A lone tyrosine stands out from an acidic face of the target, a flavodoxin domain-containing protein from Psychrosphaera. The binder is a helical miniprotein of 86 residues.

Target: MIYIYVGTETGTAEYVADELIDVLNEHDLAHQLVENDELPDVNNGDIWLFCTSTHGAGEVPNNLKPIYNMLLSKDSLEGLKHLVIGLGDSSYDTFCHAAKAIHTTLINKGSASVSEPILADAMSDELPEDLIIPQFNALISDLS

Starting binder: RPVKFTEEDAEELLEALDAEGSTPKARRRLKRIVAQANKKAKRISPGELAELVRRRLRAMFNNGLASEEQVEALRRIFLEKIEAAQ

Predicted structure:
Amino acid sequence: MIYIYVGTETGTAEYVADELIDVLNEHDLAHQLVENDELPDVNNGDIWLFCTSTHGAGEVPNNLKPIYNMLLSKDSLEGLKHLVIGLGDSSYDTFCHAAKAIHTTLINKGSASVSEPILADAMSDELPEDLIIPQFNALISDLS
Amino acid sequence: RPVKFTEEDAEELLEALDAEGSTPKARRRLKRIVAQANKKAKRISPGELAELVRRRLRAMFNNGLASEEQVEALRRIFLEKIEAAQ
Repeated sequence: MIYIYVGTETGTAEYVADELIDVLNEHDLAHQLVENDELPDVNNGDIWLFCTSTHGAGEVPNNLKPIYNMLLSKDSLEGLKHLVIGLGDSSYDTFCHAAKAIHTTLINKGSASVSEPILADAMSDELPEDLIIPQFNALISDLS
Repeated sequence: RPVKFTEEDAEELLEALDAEGSTPKARRRLKRIVAQANKKAKRISPGELAELVRRRLRAMFNNGLASEEQVEALRRIFLEKIEAAQ
């Protein structure tokens, strides 16, 4: 099962997450968009997928803060796999800090990353999904 | 029958966006919203589609790609087409 968590302030990460869900549907991969403040029990083969922007001075967006605090309180996430997708603005020192913080926390708790975080820069002329979706497609076989 | 936004619908939306001036990035975002709406229409109800479109247009405003007036004009066109398909 792929559990999807979205952190957004302006709605862009939500748009990207909907594009990610379309890719998962095209490949018949079971997934659930988690819209409550709960972490599922870790089962072998489960993947936690985070798609988040960075809020303020490098903080996790408000709608995702409860989840992030739960991650910080976990003793172990061994057996879990994860993938982090981050949206940021490279004109700021805090570029993608929320995504990086989540990724680092998951690694430190024993989760195995499917790949390095996929990051998109708001300073790019490209739309974020045009930067992210091709990389996500390339990883599809690692999500089954 | 799922709602479908045609090429003519997309041109009408682009004209509404362009009426007060637009950027190439704003035009690309609007085209992608139309494409996403067409894909989602196969899986969600017309009411859910209207809410999705509202959120996407609000994000255009929040990210500086459209004015409040442009968002309202676009929303009216999307909703008219969604209602007409029912």

That tyrosine, Y15, shares a target helix with E14, D18, E19 and D22. A loop carrying T10 and G11 lies to one side, and the stretch from S124 to D130 to the other. The binder meets this surface with its second and third helices, and every swap below is in the binder. All structures and effects come from computational prediction, not from measurement.

## Candidate 1: R32H/Q36M/R43K

On the binder's second helix, R32 contacts the target's Y15 and L127 and forms salt bridges with E129 and D130. Q36 hydrogen-bonds to Y15 and E19, and R43 rests against N25.

Should these swaps be made, predicted recognition of the target deteriorates sharply. No reliable binding mode emerges. Losing the charge at 32 is a plausible cause, though the effects cannot be separated.

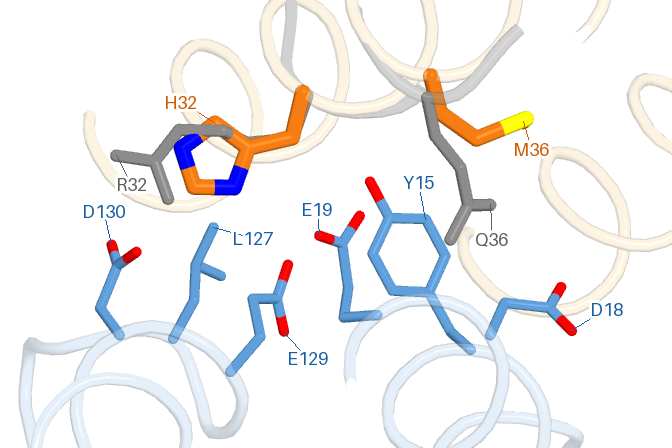
R32H/Q36M near the target's Y15, E19, E129 and D130, with old side chains gray, new ones orange and target residues blue. These views use one predicted model apiece and draw its polar contacts as dashes; only those that persist from model to model count as bonds in the text.

## Candidate 2: R28H/R32W/R55Y

Again from the start, R32 is replaced, along with R28, which hydrogen-bonds to the target's D125 backbone, and third-helix R55, which pairs with E14.

Binding is expected to decrease greatly, and the binder cannot be placed with confidence. Removing three positive charges probably suits this acidic surface poorly.

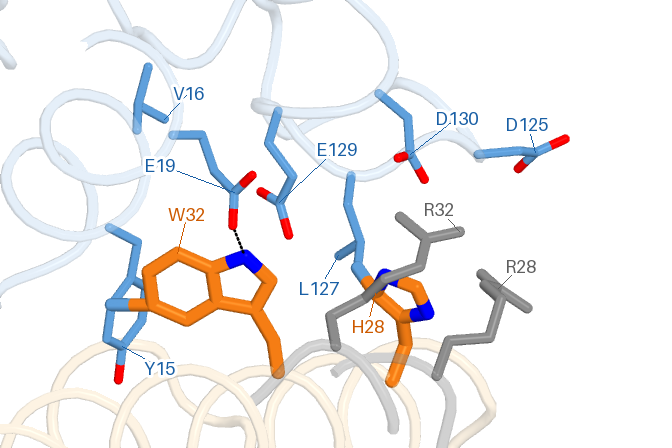
R32W/R28H with the target's Y15, D125, L127, E129 and D130.

## Candidate 3: R28Y

Here only the arginine reaching the target's D125 backbone changes.

This binder is predicted to stick far worse than the start. Its position is uncertain, but one swap suffices, suggesting that tyrosine cannot replace arginine's reach and charge.

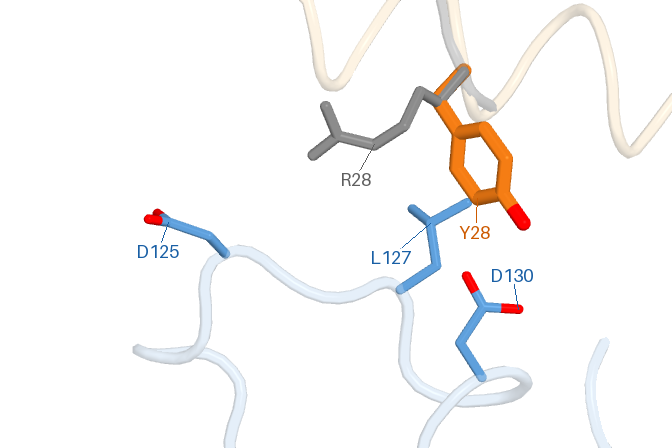
R28Y laid onto the earlier pose, beside the target's D125, L127 and D130.

## Candidate 4: K39V

The binder's second-helix K39 forms salt bridges with the target's E19 and D22.

With K39V in place, modelled binding falls. Valine touches D22 but cannot pair with either acid, and the binder's Q36 loses its bond to E19. Nonpolar contact seems a poor substitute for charge here.

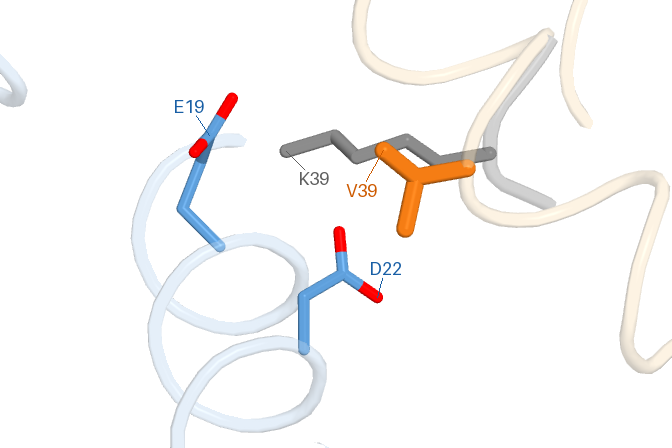
K39V opposite the target's E19 and D22.

## Candidate 5: R32K/R43D/A59S

The binder's R32 pairs with the target's E129 and D130, R43 touches N25, and third-helix A59 lies against G11.

Should all three change, predicted recognition deteriorates severely, with no dependable pose. The shorter lysine or the added acid could be responsible, but neither is isolated.

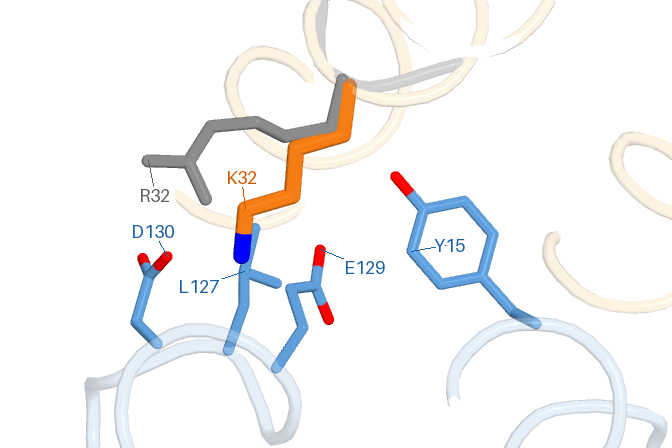
R32K laid onto the earlier pose, near the target's Y15, L127, E129 and D130.

## Candidate 6: R55Y

The binder's R55, which forms a salt bridge with the target's E14, now changes alone.

Binding is expected to drop far below that of the start. Tyrosine lies against E14 and hydrogen-bonds to it, but is uncharged. Elsewhere, the binder's R32 loses L127, Q36 its bond to Y15, and K39 its bridge to D22. The original charge pair may help seat the whole binder.

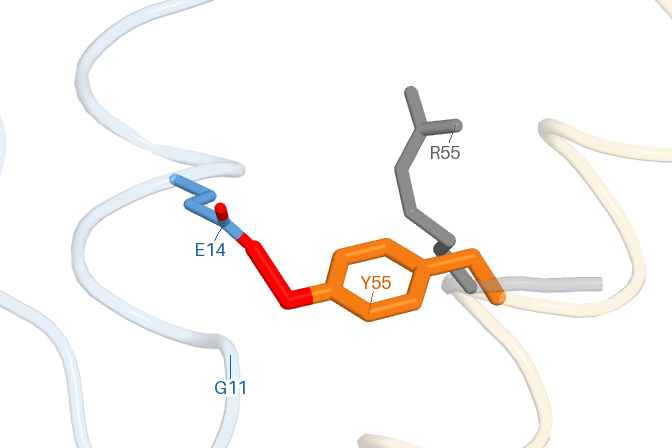
R55Y beside the target's G11 and E14.

## Candidate 7: K39R/R56L/N63R

The binder's K39 pairs with the target's E19 and D22. On the third helix, R56 pairs with E14 and D18 and leans on Y15, while N63 hydrogen-bonds to T10 and T12.

This binder is predicted to stick worse than the start. It docks differently: R39 bonds to the target's A122 backbone, L56 meets L127, and R63 pairs with E19 and D130. These contacts apparently do not repay those lost.

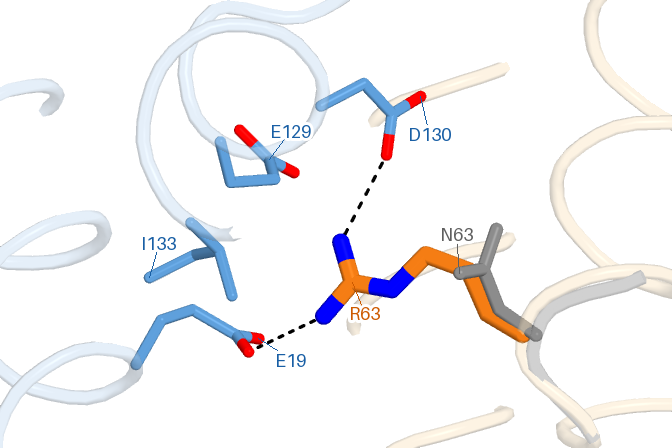
N63R near the target's E19, E129, D130 and I133, with the old binder laid onto the new pose.

## Candidate 8: K39Y

An aromatic ring replaces the binder lysine that pairs with the target's E19 and D22.

With K39Y in place, computed binding falls steeply, and no trustworthy pose remains. As with valine, the charge is gone, and the ring's bulk may add to the cost.

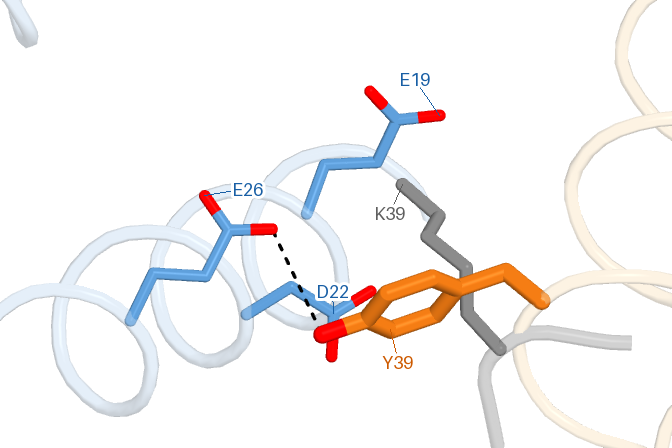
K39Y with the target's E19, D22 and E26.

## Candidate 9: S22G/N62D/N63D

The binder's S22 sits in a loop without lasting target contact. N62 rests on the target's T10, and N63 hydrogen-bonds to T10 and T12.

Should these swaps be made, predicted recognition improves, making this the best design so far. G22 still makes no steady contact, D62 stays on T10, and D63 packs against and bonds to T12. The binder's R28 trades its D125 bond for a salt bridge with D130. Aspartate may suit the threonines' hydrogen-bond donors, but no single swap can be credited.

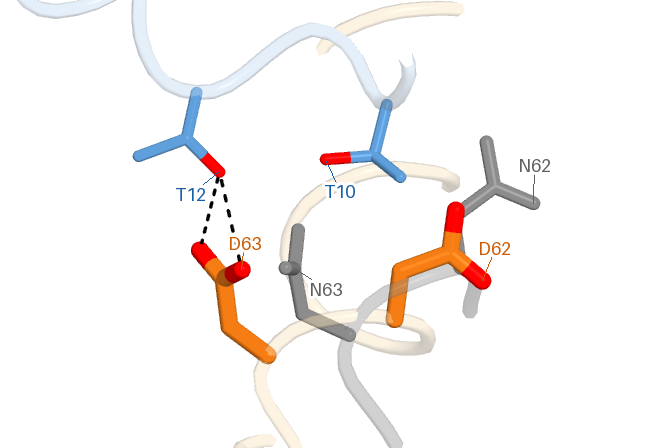
N62D/N63D at the target's T10 and T12.

## Candidate 10: K25G/R55K/A59S

In this new background, the binder's second-helix K25 lies along the target's D125, E126 and L127, bonding to the D125 backbone. R55 pairs with E14, and A59 touches G11.

Binding is expected to decrease greatly relative to candidate 9, and the pose is unresolved. Glycine removes a contacting side chain and may loosen the helix, though the other swaps could contribute.

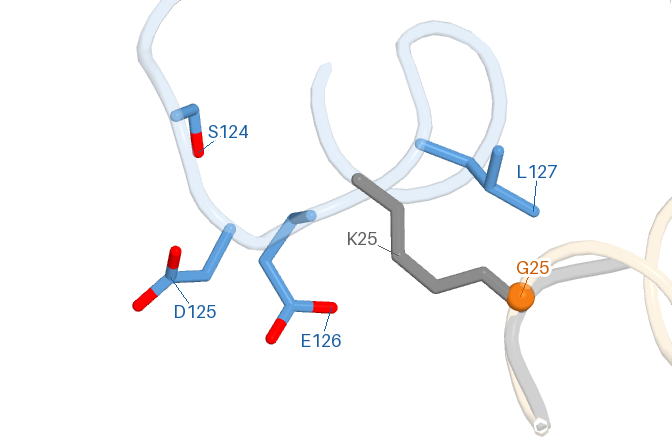
K25G laid onto the earlier pose, alongside the target's S124, D125, E126 and L127.

## Candidate 11: K31E/L52Q/A59W

The binder's K31 has no stable target contact, L52 grazes the target's D18, and A59 touches only G11.

This binder is predicted to stick better than candidate 9 and becomes the best design so far. W59 spreads over the target's G11, E14, Y15 and D18, while E31 stays clear and Q52 only brushes D18 and D22. The broad ring is the likeliest contributor, although it is not tried alone. Neighbors adjust too, with the binder's R32 giving up its E129 bridge and meeting E19.

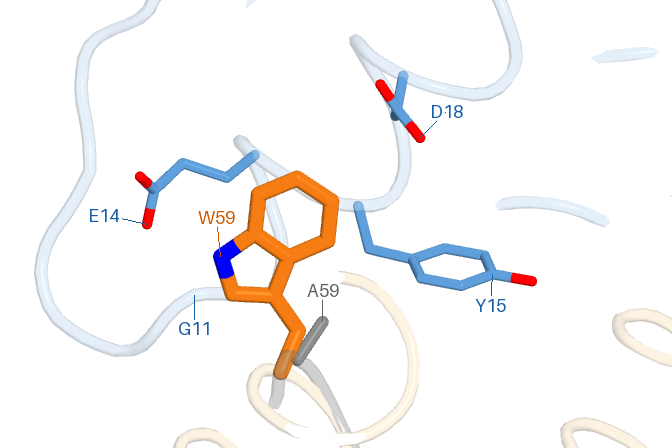
A59W with the target's G11, E14, Y15 and D18, the old binder laid onto the new pose.

## Candidate 12: R32K/R43L/R55L

The binder's R32 now pairs with the target's E19 and D130, R43 reaches the target's N25 backbone and D28, and R55 pairs with D18.

With these swaps in place, modelled binding falls far below that of candidate 11. K32 keeps the D130 bridge but not the one to E19, and neither leucine holds a contact. The combined loss of charge pairs probably explains the drop.

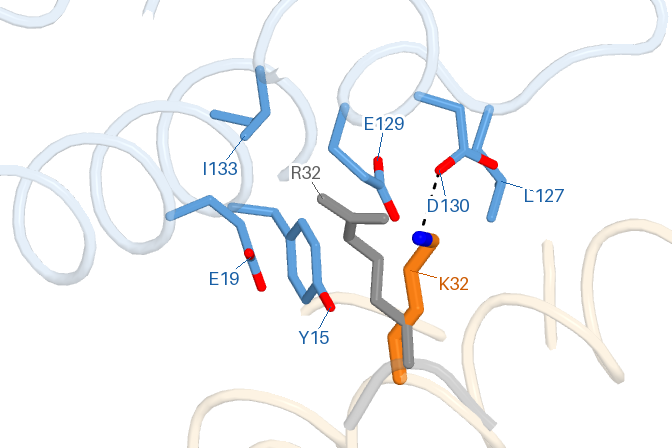
R32K among the target's Y15, E19, L127, E129 and D130.

## Candidate 13: Q36A

In candidate 11, the binder's Q36 only skims the target's E19, D22 and E26.

Should it become alanine, predicted recognition improves, and this is now the best design so far. A36 just brushes D22, while the binder's R28 settles against D130 and R32 packs less on E19. These small shifts do not clearly explain the gain. Alanine may stabilize the helix or relieve crowding.

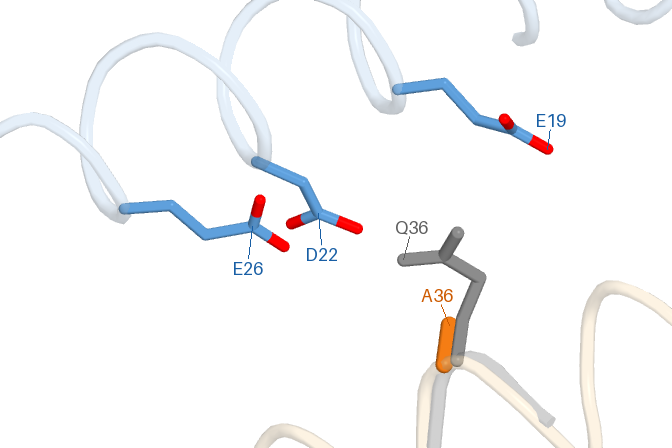
Q36A facing the target's E19, D22 and E26.

## Candidate 14: D63L

The binder's D63 makes a backbone-to-backbone hydrogen bond with the target's T10.

Binding is expected to decrease relative to candidate 13. Leucine lies against T10, G11 and T12, but the bond disappears, and the binder's R29, I33 and R55 lose packing on E129, Y15 and D18, respectively. A bulkier, nonpolar group at this polar loop may nudge the binder out of position.

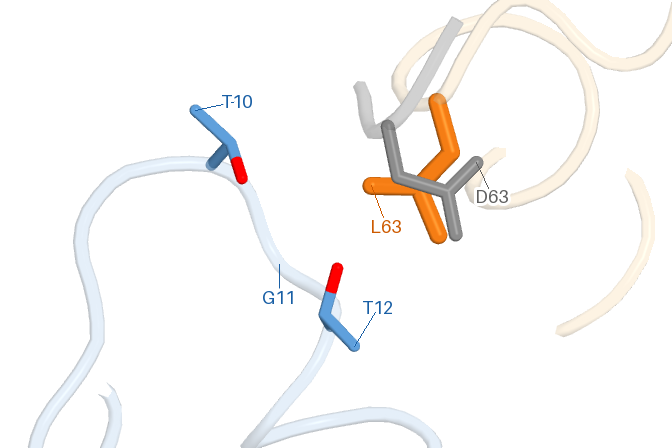
D63L against the target's T10, G11 and T12.

## Candidate 15: R32K

The binder's R32, which bridges the target's E19 and D130 and rests on E129, changes alone.

This binder is predicted to stick worse than candidate 13. Lysine touches L127 and E129 and pairs with D130, but lets go of E19. Charge alone seems insufficient, since arginine's longer, forked tip can span both acids.

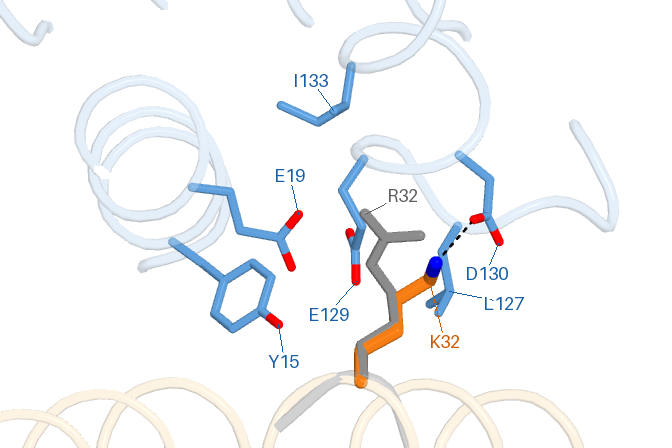
R32K with the target's E19, L127, E129 and D130.

## Candidate 16: R43Y

In candidate 13, the binder's R43 makes only glancing contact with the target's N25.

With R43Y in place, computed binding stays about level, and the swap is not kept. Tyrosine finds no lasting partner, so this edge position appears to contribute little.

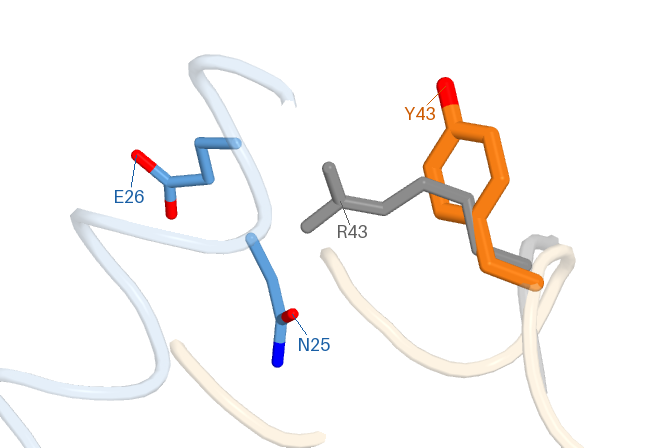
R43Y near the target's N25 and E26.

## Candidate 17: A36V/R55A/D63N

The binder's A36 grazes the target's D22, R55 pairs with D18, and D63 bonds to T10 through its backbone.

Should these swaps be made, predicted recognition deteriorates sharply. V36 still grazes D22 and N63 bonds to T10 and T12, but A55 loses touch with the target, and the binder's I33 leaves Y15. The missing salt bridge is the leading suspect, consistent with candidate 6.

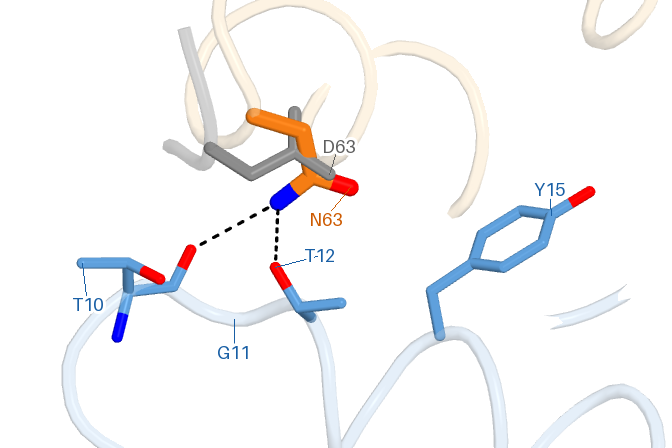
D63N beside the target's T10, G11, T12 and Y15.

## Candidate 18: A36F/R43K/R55L

The binder's A36 and R43 lightly touch the target's D22 and N25, respectively, while R55 pairs with D18.

Binding is expected to decrease greatly relative to candidate 13, with no convincing pose. Losing R55 again is a likely cause, and phenylalanine may also crowd position 36.

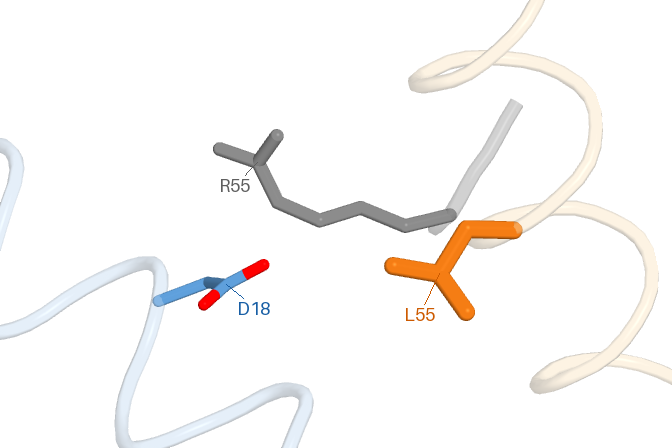
R55L opposite the target's D18.

## What the target wants

The best design overall is candidate 13, predicted to bind far better than the start and with a confidently modelled interface. It carries S22G/K31E/Q36A/L52Q/A59W/N62D/N63D.

Final binder: RPVKFTEEDAEELLEALDAEGGTPKARRRLERIVAAANKKAKRISPGELAEQVRRRLRWMFDDGLASEEQVEALRRIFLEKIEAAQ

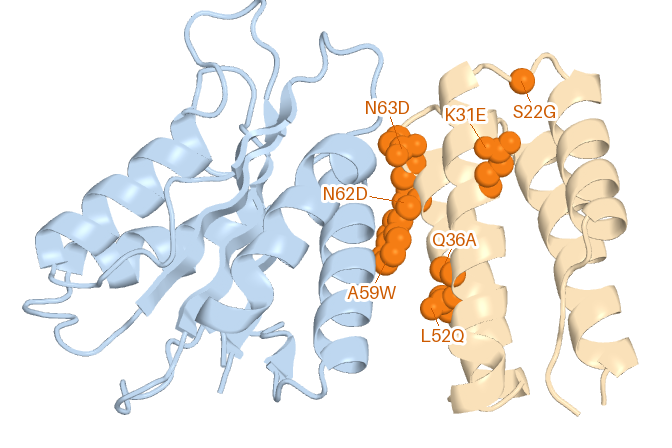
The final complex, with the target pale blue, the binder pale orange and side chains that differ from the start as orange spheres.

The predictions favor long, positive side chains facing the target's acids. Single swaps support arginine at binder position 28, which meets D130, at 32, between E19 and D130, and at 55, against D18. They also support lysine at 39, which ends up paired with E26. The binder's R29, K40 and R56 add salt bridges to E129, D22 and D18, and K25 holds the S124 backbone, though none of these is varied alone.

Around the target's Y15, the favored design packs the binder's I33 and W59, the latter gained alongside other swaps. Position 36 does better with a small alanine than with glutamine, and 63 with a short, polar aspartate than with leucine. Position 43 tolerates tyrosine.

The predictions argue against trading the central charge pairs for aromatic or aliphatic groups, placing leucine against the target's T10 loop, or assuming that lysine can stand in for arginine at 32.